Reshaping a nanobody against a coiled-coil protein

Our starting design was a nanobody with this sequence: QVQLVESGGGSVQPGGSLRLSCVVSGYTSNNYYVGWFRQVPGKGLEWVSGILVEKDLAYYADSVKGRFTISQDNAKNTVYLQMNSLKPEDTAMYYCAAVRVGGYRSRGNAYWGKGTQVTVSS

Its target was a coiled coil domain-containing protein from the FCB group of bacteria, possibly a single domain: MDDRQDYLAKLQSQKDVWQAQLAQLQVQADTQDEQNRDAYYEMIDNLQKMLGNFNEKFDALKKSVEDDSWKDVKKEMEELLKATNDAFGTVTARFKSELSD

Predicted complex (target, then binder):
């Protein structure tokens, strides 16, 4: 069994969730009046930057050869996974509480 | 130009079912998201469900999990929302909306349908 392939599949599934959440948030922000819209878009822009950084590390993991640097890349990915998931959770909860009533 | 057209709304009794359709035209690839949103007059817009069309991955709000199912028929460019076990609180105008996935820009790119009314009452 290839643990690297299983890990990549898990990360890809998480990326897909975040991509769907980002799209959901973009649609919700588009419904806001001018006064609030820029603040919501700034939060979305920050999430897109974090997802972009995550995607770069993910691509590096996909291209890595089996060597000792794999563990360092995996450790970095786990830290980024936690930070990114926390950010998406916070922004999604804020949109729900402030926009949906 | 991207256009979305909803249909399938109507009136049903509590416990009833309806299937909404959202026909999506104008995208040149299937790398987009479609979401269903609902609104009661005087209230904000509530997200209900969404689908990543390319990957066929579905997501749901907690309030509808187990009752609603989002799906698609790519040959017809149509996204469906099957709504079962309907409750009076599901009464709302339902809209589908779409955005391109992975777009470099985050602003001003959502496309919306005109909405279809769902009414659940005795």
């Amino acid at each position: 069994m290839d643990d690297r392939q299983d890990y990549l599949a898990k990360l890809q599934s998480q990326k897909d969730v975040w991509q769907a959440q980002l799209a959901q948030l973009q649609v919700q922000a588009d419904t806001q009046d001018e006064q609030n819209r820029d603040a919501y878009y700034e939060m979305i822009d920050n999430l897109q930057k974090m997802l972009g950084n995550f995607n770069e590390k993910f691509d590096a993991l996909k291209k890595s050869v089996e060597d000792d640097s794999w563990k360092d890349v995996k450790k970095e990915m786990e830290e980024l996974l936690k930070a990114t998931n926390d950010a998406f959770g916070t922004v999604t909860a804020r949109f729900k509480s402030e926009l949906s009533d | 130009q991207v256009q979305l057209v909803e249909s399938g709304g109507g009136s049903v009794q509590p416990g009833g079912s309806l299937r909404l359709s959202c026909v999506v035209s104008g995208y040149t690839s299937n790398n987009y998201y479609v979401g269903w949103f609902r609104q009661v007059p005087g209230k904000g817009l509530e997200w209900v469900s969404g689908i990543l069309v390319e990957k066929d991955l579905a997501y749901y709000a907690d309030s509808v999990k187990g009752r609603f199912t989002i799906s698609q028929d790519n040959a017809k460019n149509t996204v469906y929302l099957q709504m079962n076990s309907l409750k009076p609180e599901d009464t709302a105008m339902y809209y589908c909306a779409a955005v391109r996935v992975g777009g470099y820009r985050s602003r001003g790119n959502a496309y919306w349908g005109k909405g279809t009314q769902v009414t659940v009452s005795s």

Every structure here was computed, and every binding outcome was inferred from those models rather than measured. Numbering runs sequentially along each chain, not by an antibody scheme.

The nanobody lay along a helical face. Its CDR2 covered target D16 to A20, and Y33 in CDR1 rested on target A20, A23 and Q24. Framework residues F37, W47 and W112 met target Q24, V27 and T31, while CDR3 reached across to target D30, Y41 and D45.

1. Introducing V101I into CDR3 increased the predicted affinity. Both side chains lay against target Q19, and binder F37 picked up target Q28. The extra carbon may have filled the space better. This design became the current lead.

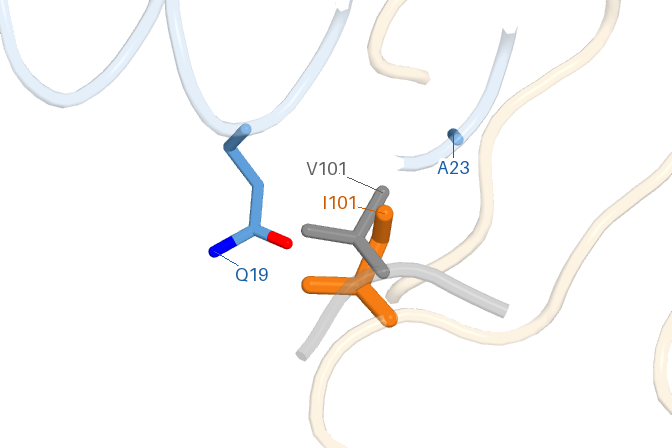
V101I near target Q19 and A23, with the old side chain gray, the new one orange and target residues blue. Each close-up shows one of several predicted models, with close polar atoms joined by dashes; the text follows the consensus of the predictions, so the two can differ.

2. With R105I+N109D in place in CDR3, modeled binding was stronger than for the current lead. R105 had only grazed target Q26, whereas isoleucine nestled against target Q26, Y41, I44 and Q48, a plausible hydrophobic gain. D109 hydrogen-bonded to target D30 through its backbone. Their shares of the credit were unclear, and both were carried forward.

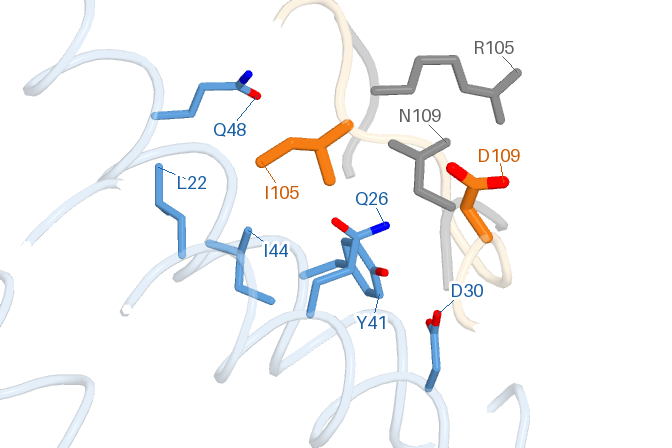
R105I+N109D with target L22, Q26, D30, Y41, I44 and Q48.

3. The R100L+S106R variant's predicted affinity was maintained. In CDR3, position 100 lost a marginal contact, and position 106 still bonded to target Q26 through its backbone, which needs no particular side chain. Neither substitution was kept.

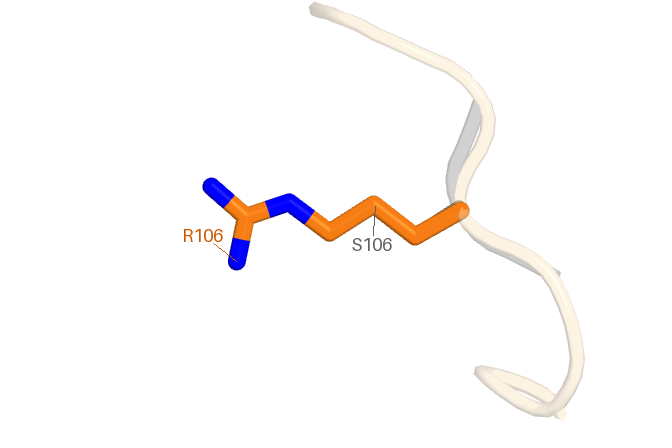
S106R, with no target residue close enough to draw.

4. Next to be modeled was Y33L, and it appeared to impair binding severely. Tyrosine had spanned target A20, A23 and Q24; with leucine, no reliable pose emerged. A broad, flat ring probably suited the shallow surface over those alanines. The current lead stood.

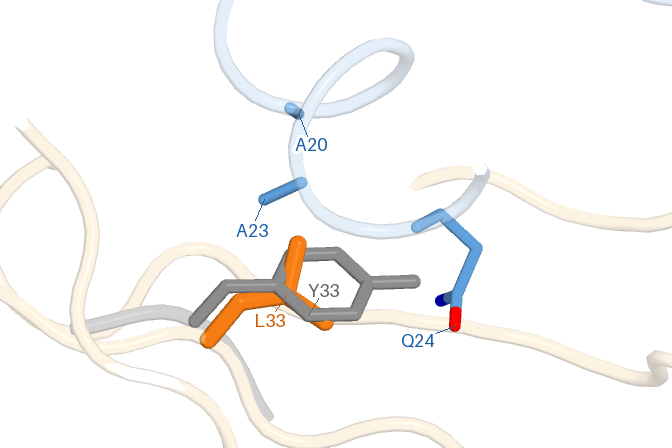
Y33L with target A20, A23 and Q24.

5. Introducing I105H decreased the predicted affinity. Histidine merely brushed target Q26 and Q48 and lost target Y41 and I44, while binder G103 lost its backbone bond to target Q48. A polar ring seemed ill suited to this partly greasy patch, so isoleucine stayed.

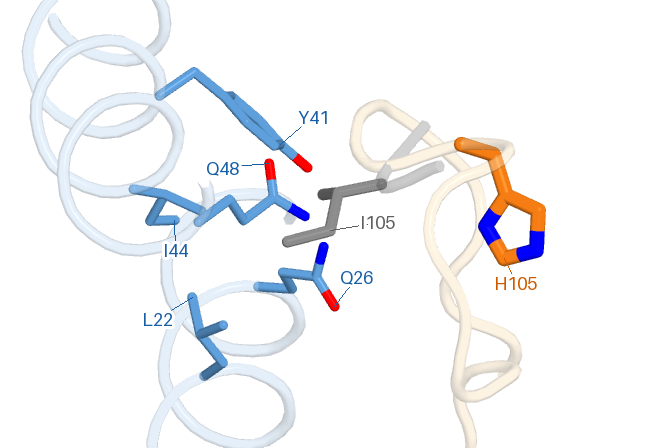
I105H with target L22, Q26, Y41, I44 and Q48.

6. With Y59F+I105R, computed binding was weaker than for the current lead. In CDR2, phenylalanine preserved the packing on target V17 and A20, but R105 found no stable contact. Losing isoleucine was the likelier cause, though the missing hydroxyl was not tested alone. Both were dropped.

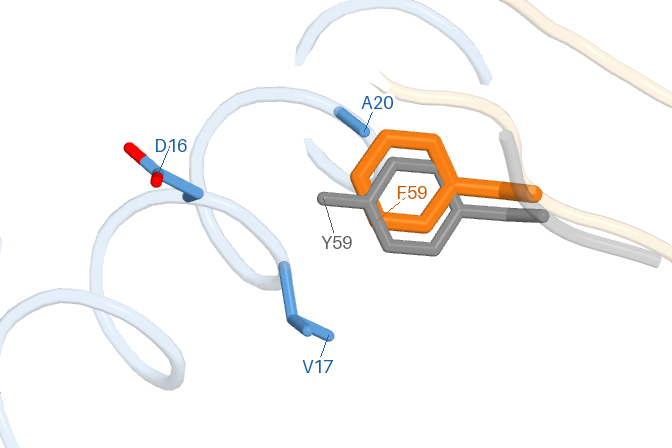
Y59F with target D16, V17 and A20.

7. The Y59M+R107F variant's predicted affinity decreased. Binder R107 had formed a salt bridge with target D38 and leaned on target Y41. The pose shifted, putting F107 against target Q19, L22, A23 and Q26, and M59 against target A20 and Q21. The new packing apparently did not repay what was lost, and we kept neither.

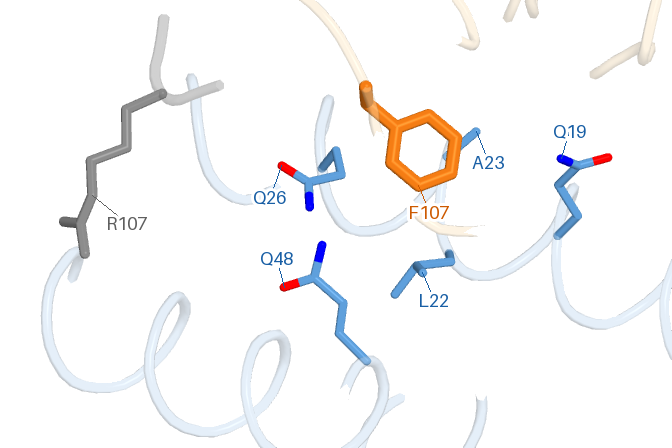
R107F with target Q19, L22, A23, Q26 and Q48, the old binder laid onto the new pose.

8. Modeling V99D+Y104V in CDR3 suggested greatly impaired binding. V99 had packed against target A23, Q26 and V27. Aspartate hydrogen-bonded to that glutamine but brought negative charge near target D30, which lost its bonds to the backbone of binder D109 and A110. Repulsion was a likely culprit, although V104, just skimming target Q48, could have contributed. The pair was discarded.

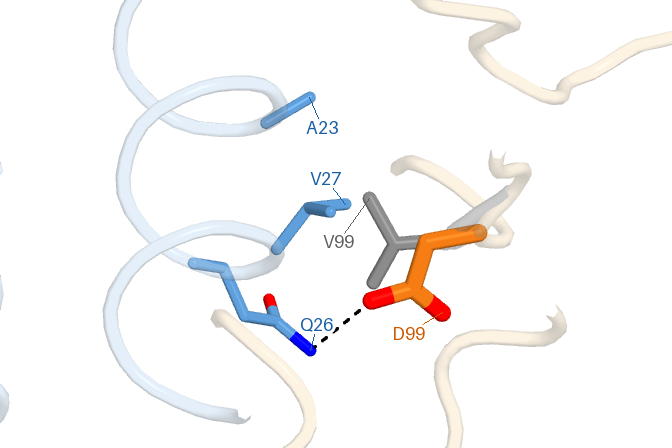
V99D with target A23, Q26 and V27.

9. Introducing S106R+A110G increased the predicted affinity. Both positions kept their backbone bonds, to target Q26 and D30 respectively. Glycine gave up alanine's packing, but binder W112 gained a hydrogen bond to the backbone of target V27, and binder F37 gained target Q24 and Q28. Removing a methyl may have let the framework settle closer, though neither substitution was isolated. This became the current lead.

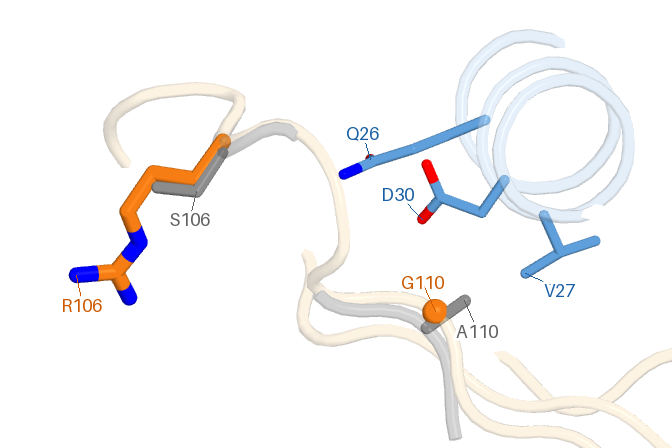
S106R+A110G with target Q26, V27 and D30.

10. With L52F+G108K in place, predicted binding was much weaker. The CDR2 phenylalanine traded target D16 for Q19, and binder Y33 lost target Q24. K108 kept its backbone bond to target D30 but placed positive charge near target R37. Crowding, repulsion or both could have been responsible, and neither substitution was retained.

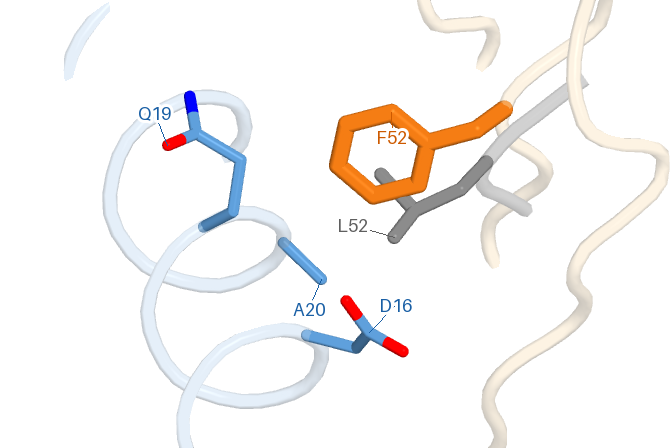
L52F with target D16, Q19 and A20.

11. The Y33L+I101T variant's computed affinity fell sharply. There was no trustworthy pose to replace the contacts of Y33 with target A20, A23 and Q24, or of I101 with target Q19. Y33L alone had done similar damage earlier, so we learned little about threonine. The current lead remained.

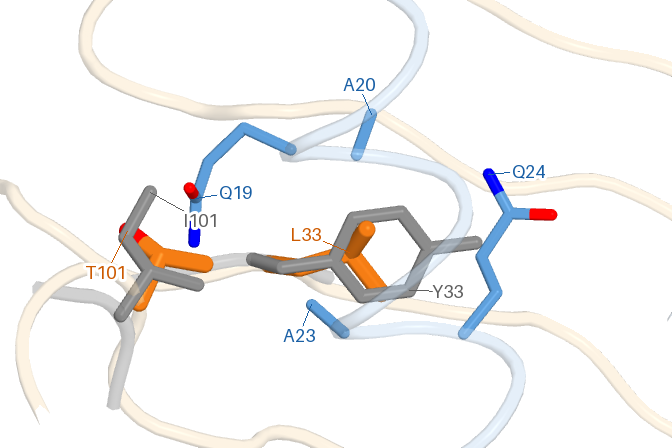
Y33L+I101T with target Q19, A20, A23 and Q24.

12. Then Y33F+G108S was modeled, and it appeared to weaken binding greatly. Phenylalanine held target A20 and A23 but lost Q24, hinting that tyrosine's hydroxyl mattered. However, S108 and binder D109 also lost their backbone bonds to target D30, and binder L45 lost those to target L99 and S100. The blame could not be divided, and both were set aside.

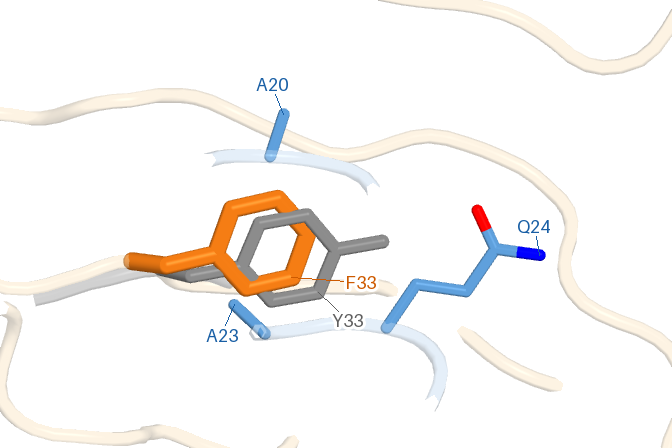
Y33F with target A20, A23 and Q24.

13. Introducing I105V left the predicted affinity essentially unchanged. Valine retained target Y41 and Q48, gave up L22 and I44, and picked up Q26. A smaller branched hydrophobe seemed sufficient, but without a gain, isoleucine stayed.

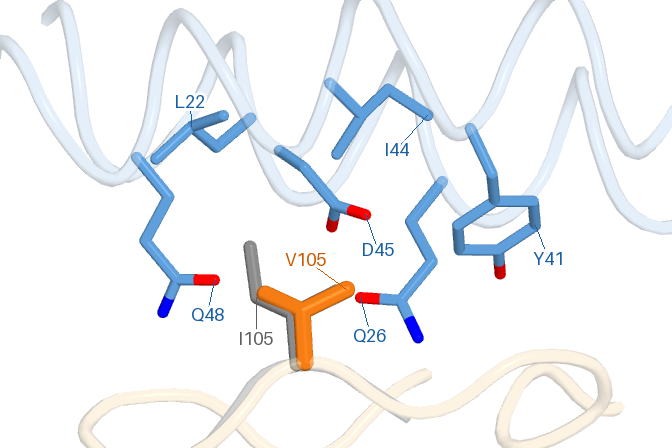
I105V with target L22, Q26, Y41, I44, D45 and Q48.

14. With G103R+G108N in CDR3, modeled binding was about the same as for the current lead. R103 made a backbone bond to target Q48, which glycine had hardly reached. N108 kept the bond to target D30 and added one to target R37. Such polar contacts may only have replaced bonds to water. Neither substitution was adopted.

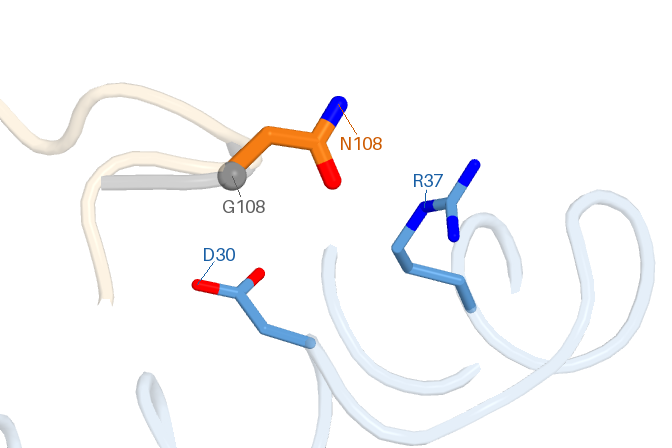
G108N with target D30 and R37.

15. The Y33K variant's predicted affinity dropped steeply. Tyrosine's fit over target A20, A23 and Q24 gave way to an uncertain pose. A flexible, charged chain presumably could not stand in for the ring, so tyrosine remained.

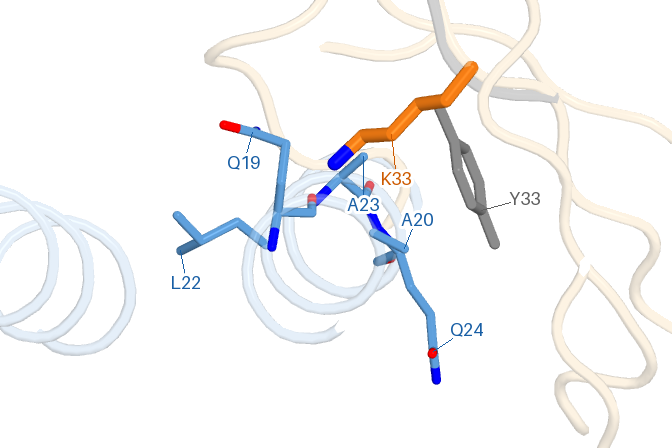
Y33K with target Q19, A20, L22, A23 and Q24, the variant laid onto the earlier design's pose.

16. When L57S+A97G was modeled, it appeared to impair binding. In CDR2, serine scarcely reached target D16, where leucine had packed. In CDR3, glycine nearly lost target V27, and binder W112 lost its hold on that valine too. Trimming both side chains probably left gaps, and the pair was dropped.

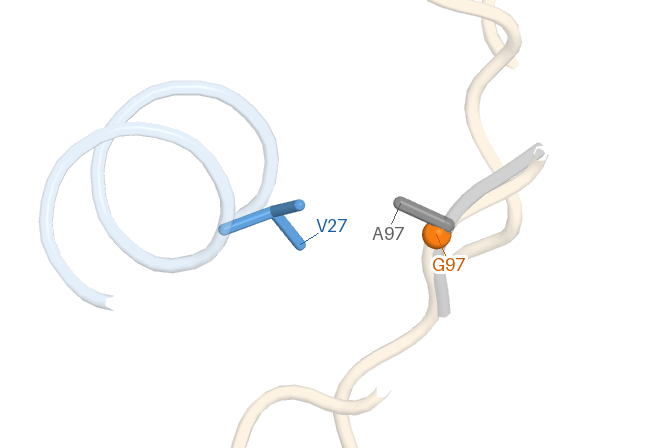
A97G with target V27.

17. Introducing Y33R+G110N greatly decreased the predicted affinity. No dependable pose formed, so we could not follow the ring's former site at target A20, A23 and Q24, or the bond from position 110 to target D30. Earlier results pointed to the lost tyrosine, though asparagine may have added crowding. The current lead was unchanged.

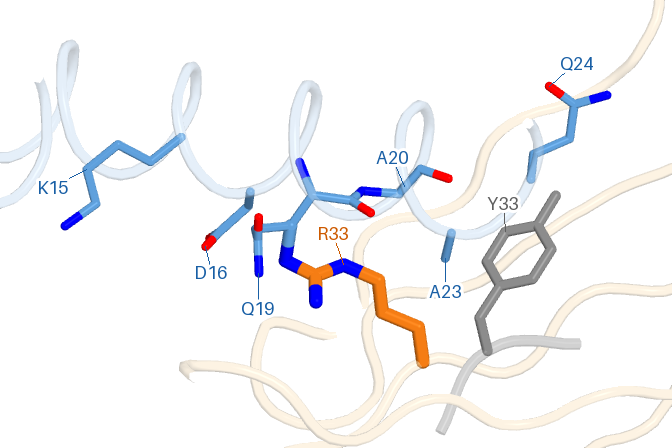
Y33R with target K15, D16, Q19, A20, A23 and Q24.

The best design came from round 9 and carried V101I+R105I+S106R+N109D+A110G. It was predicted to bind far better than the start, with a confidently modeled interface.

Its sequence was: QVQLVESGGGSVQPGGSLRLSCVVSGYTSNNYYVGWFRQVPGKGLEWVSGILVEKDLAYYADSVKGRFTISQDNAKNTVYLQMNSLKPEDTAMYYCAAVRIGGYIRRGDGYWGKGTQVTVSS

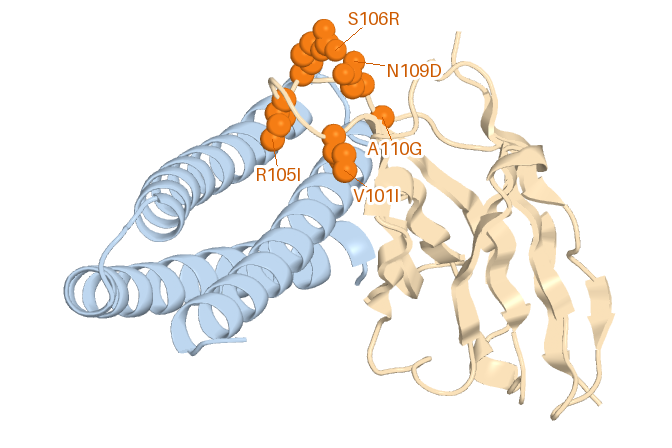
The final complex, target pale blue and binder pale orange, with side chains that differ from the start as orange spheres.

So what did this target want? The predictions favored tyrosine at binder position 33, over target A20, A23 and Q24; every variant without it fared far worse. They favored branched hydrophobes in CDR3: isoleucine at 101 against target Q19, isoleucine or valine at 105 by target Y41 and Q48, and valine at 99 over target A23 and V27.

On less direct evidence, from paired substitutions, they favored keeping binder L52, L57 and Y59 over target D16 to A20, A97 against target V27, and R107 opposite target D38. The better models also held target D30 through the backbone of binder positions 108 to 110, with glycine at 110 in the best, and kept framework F37 and W112 against target V27. The things to avoid were histidine or arginine at 105 and, more tentatively, like charges near target D30 or R37, extra bulk at 52, and trimming 57 and 97 together.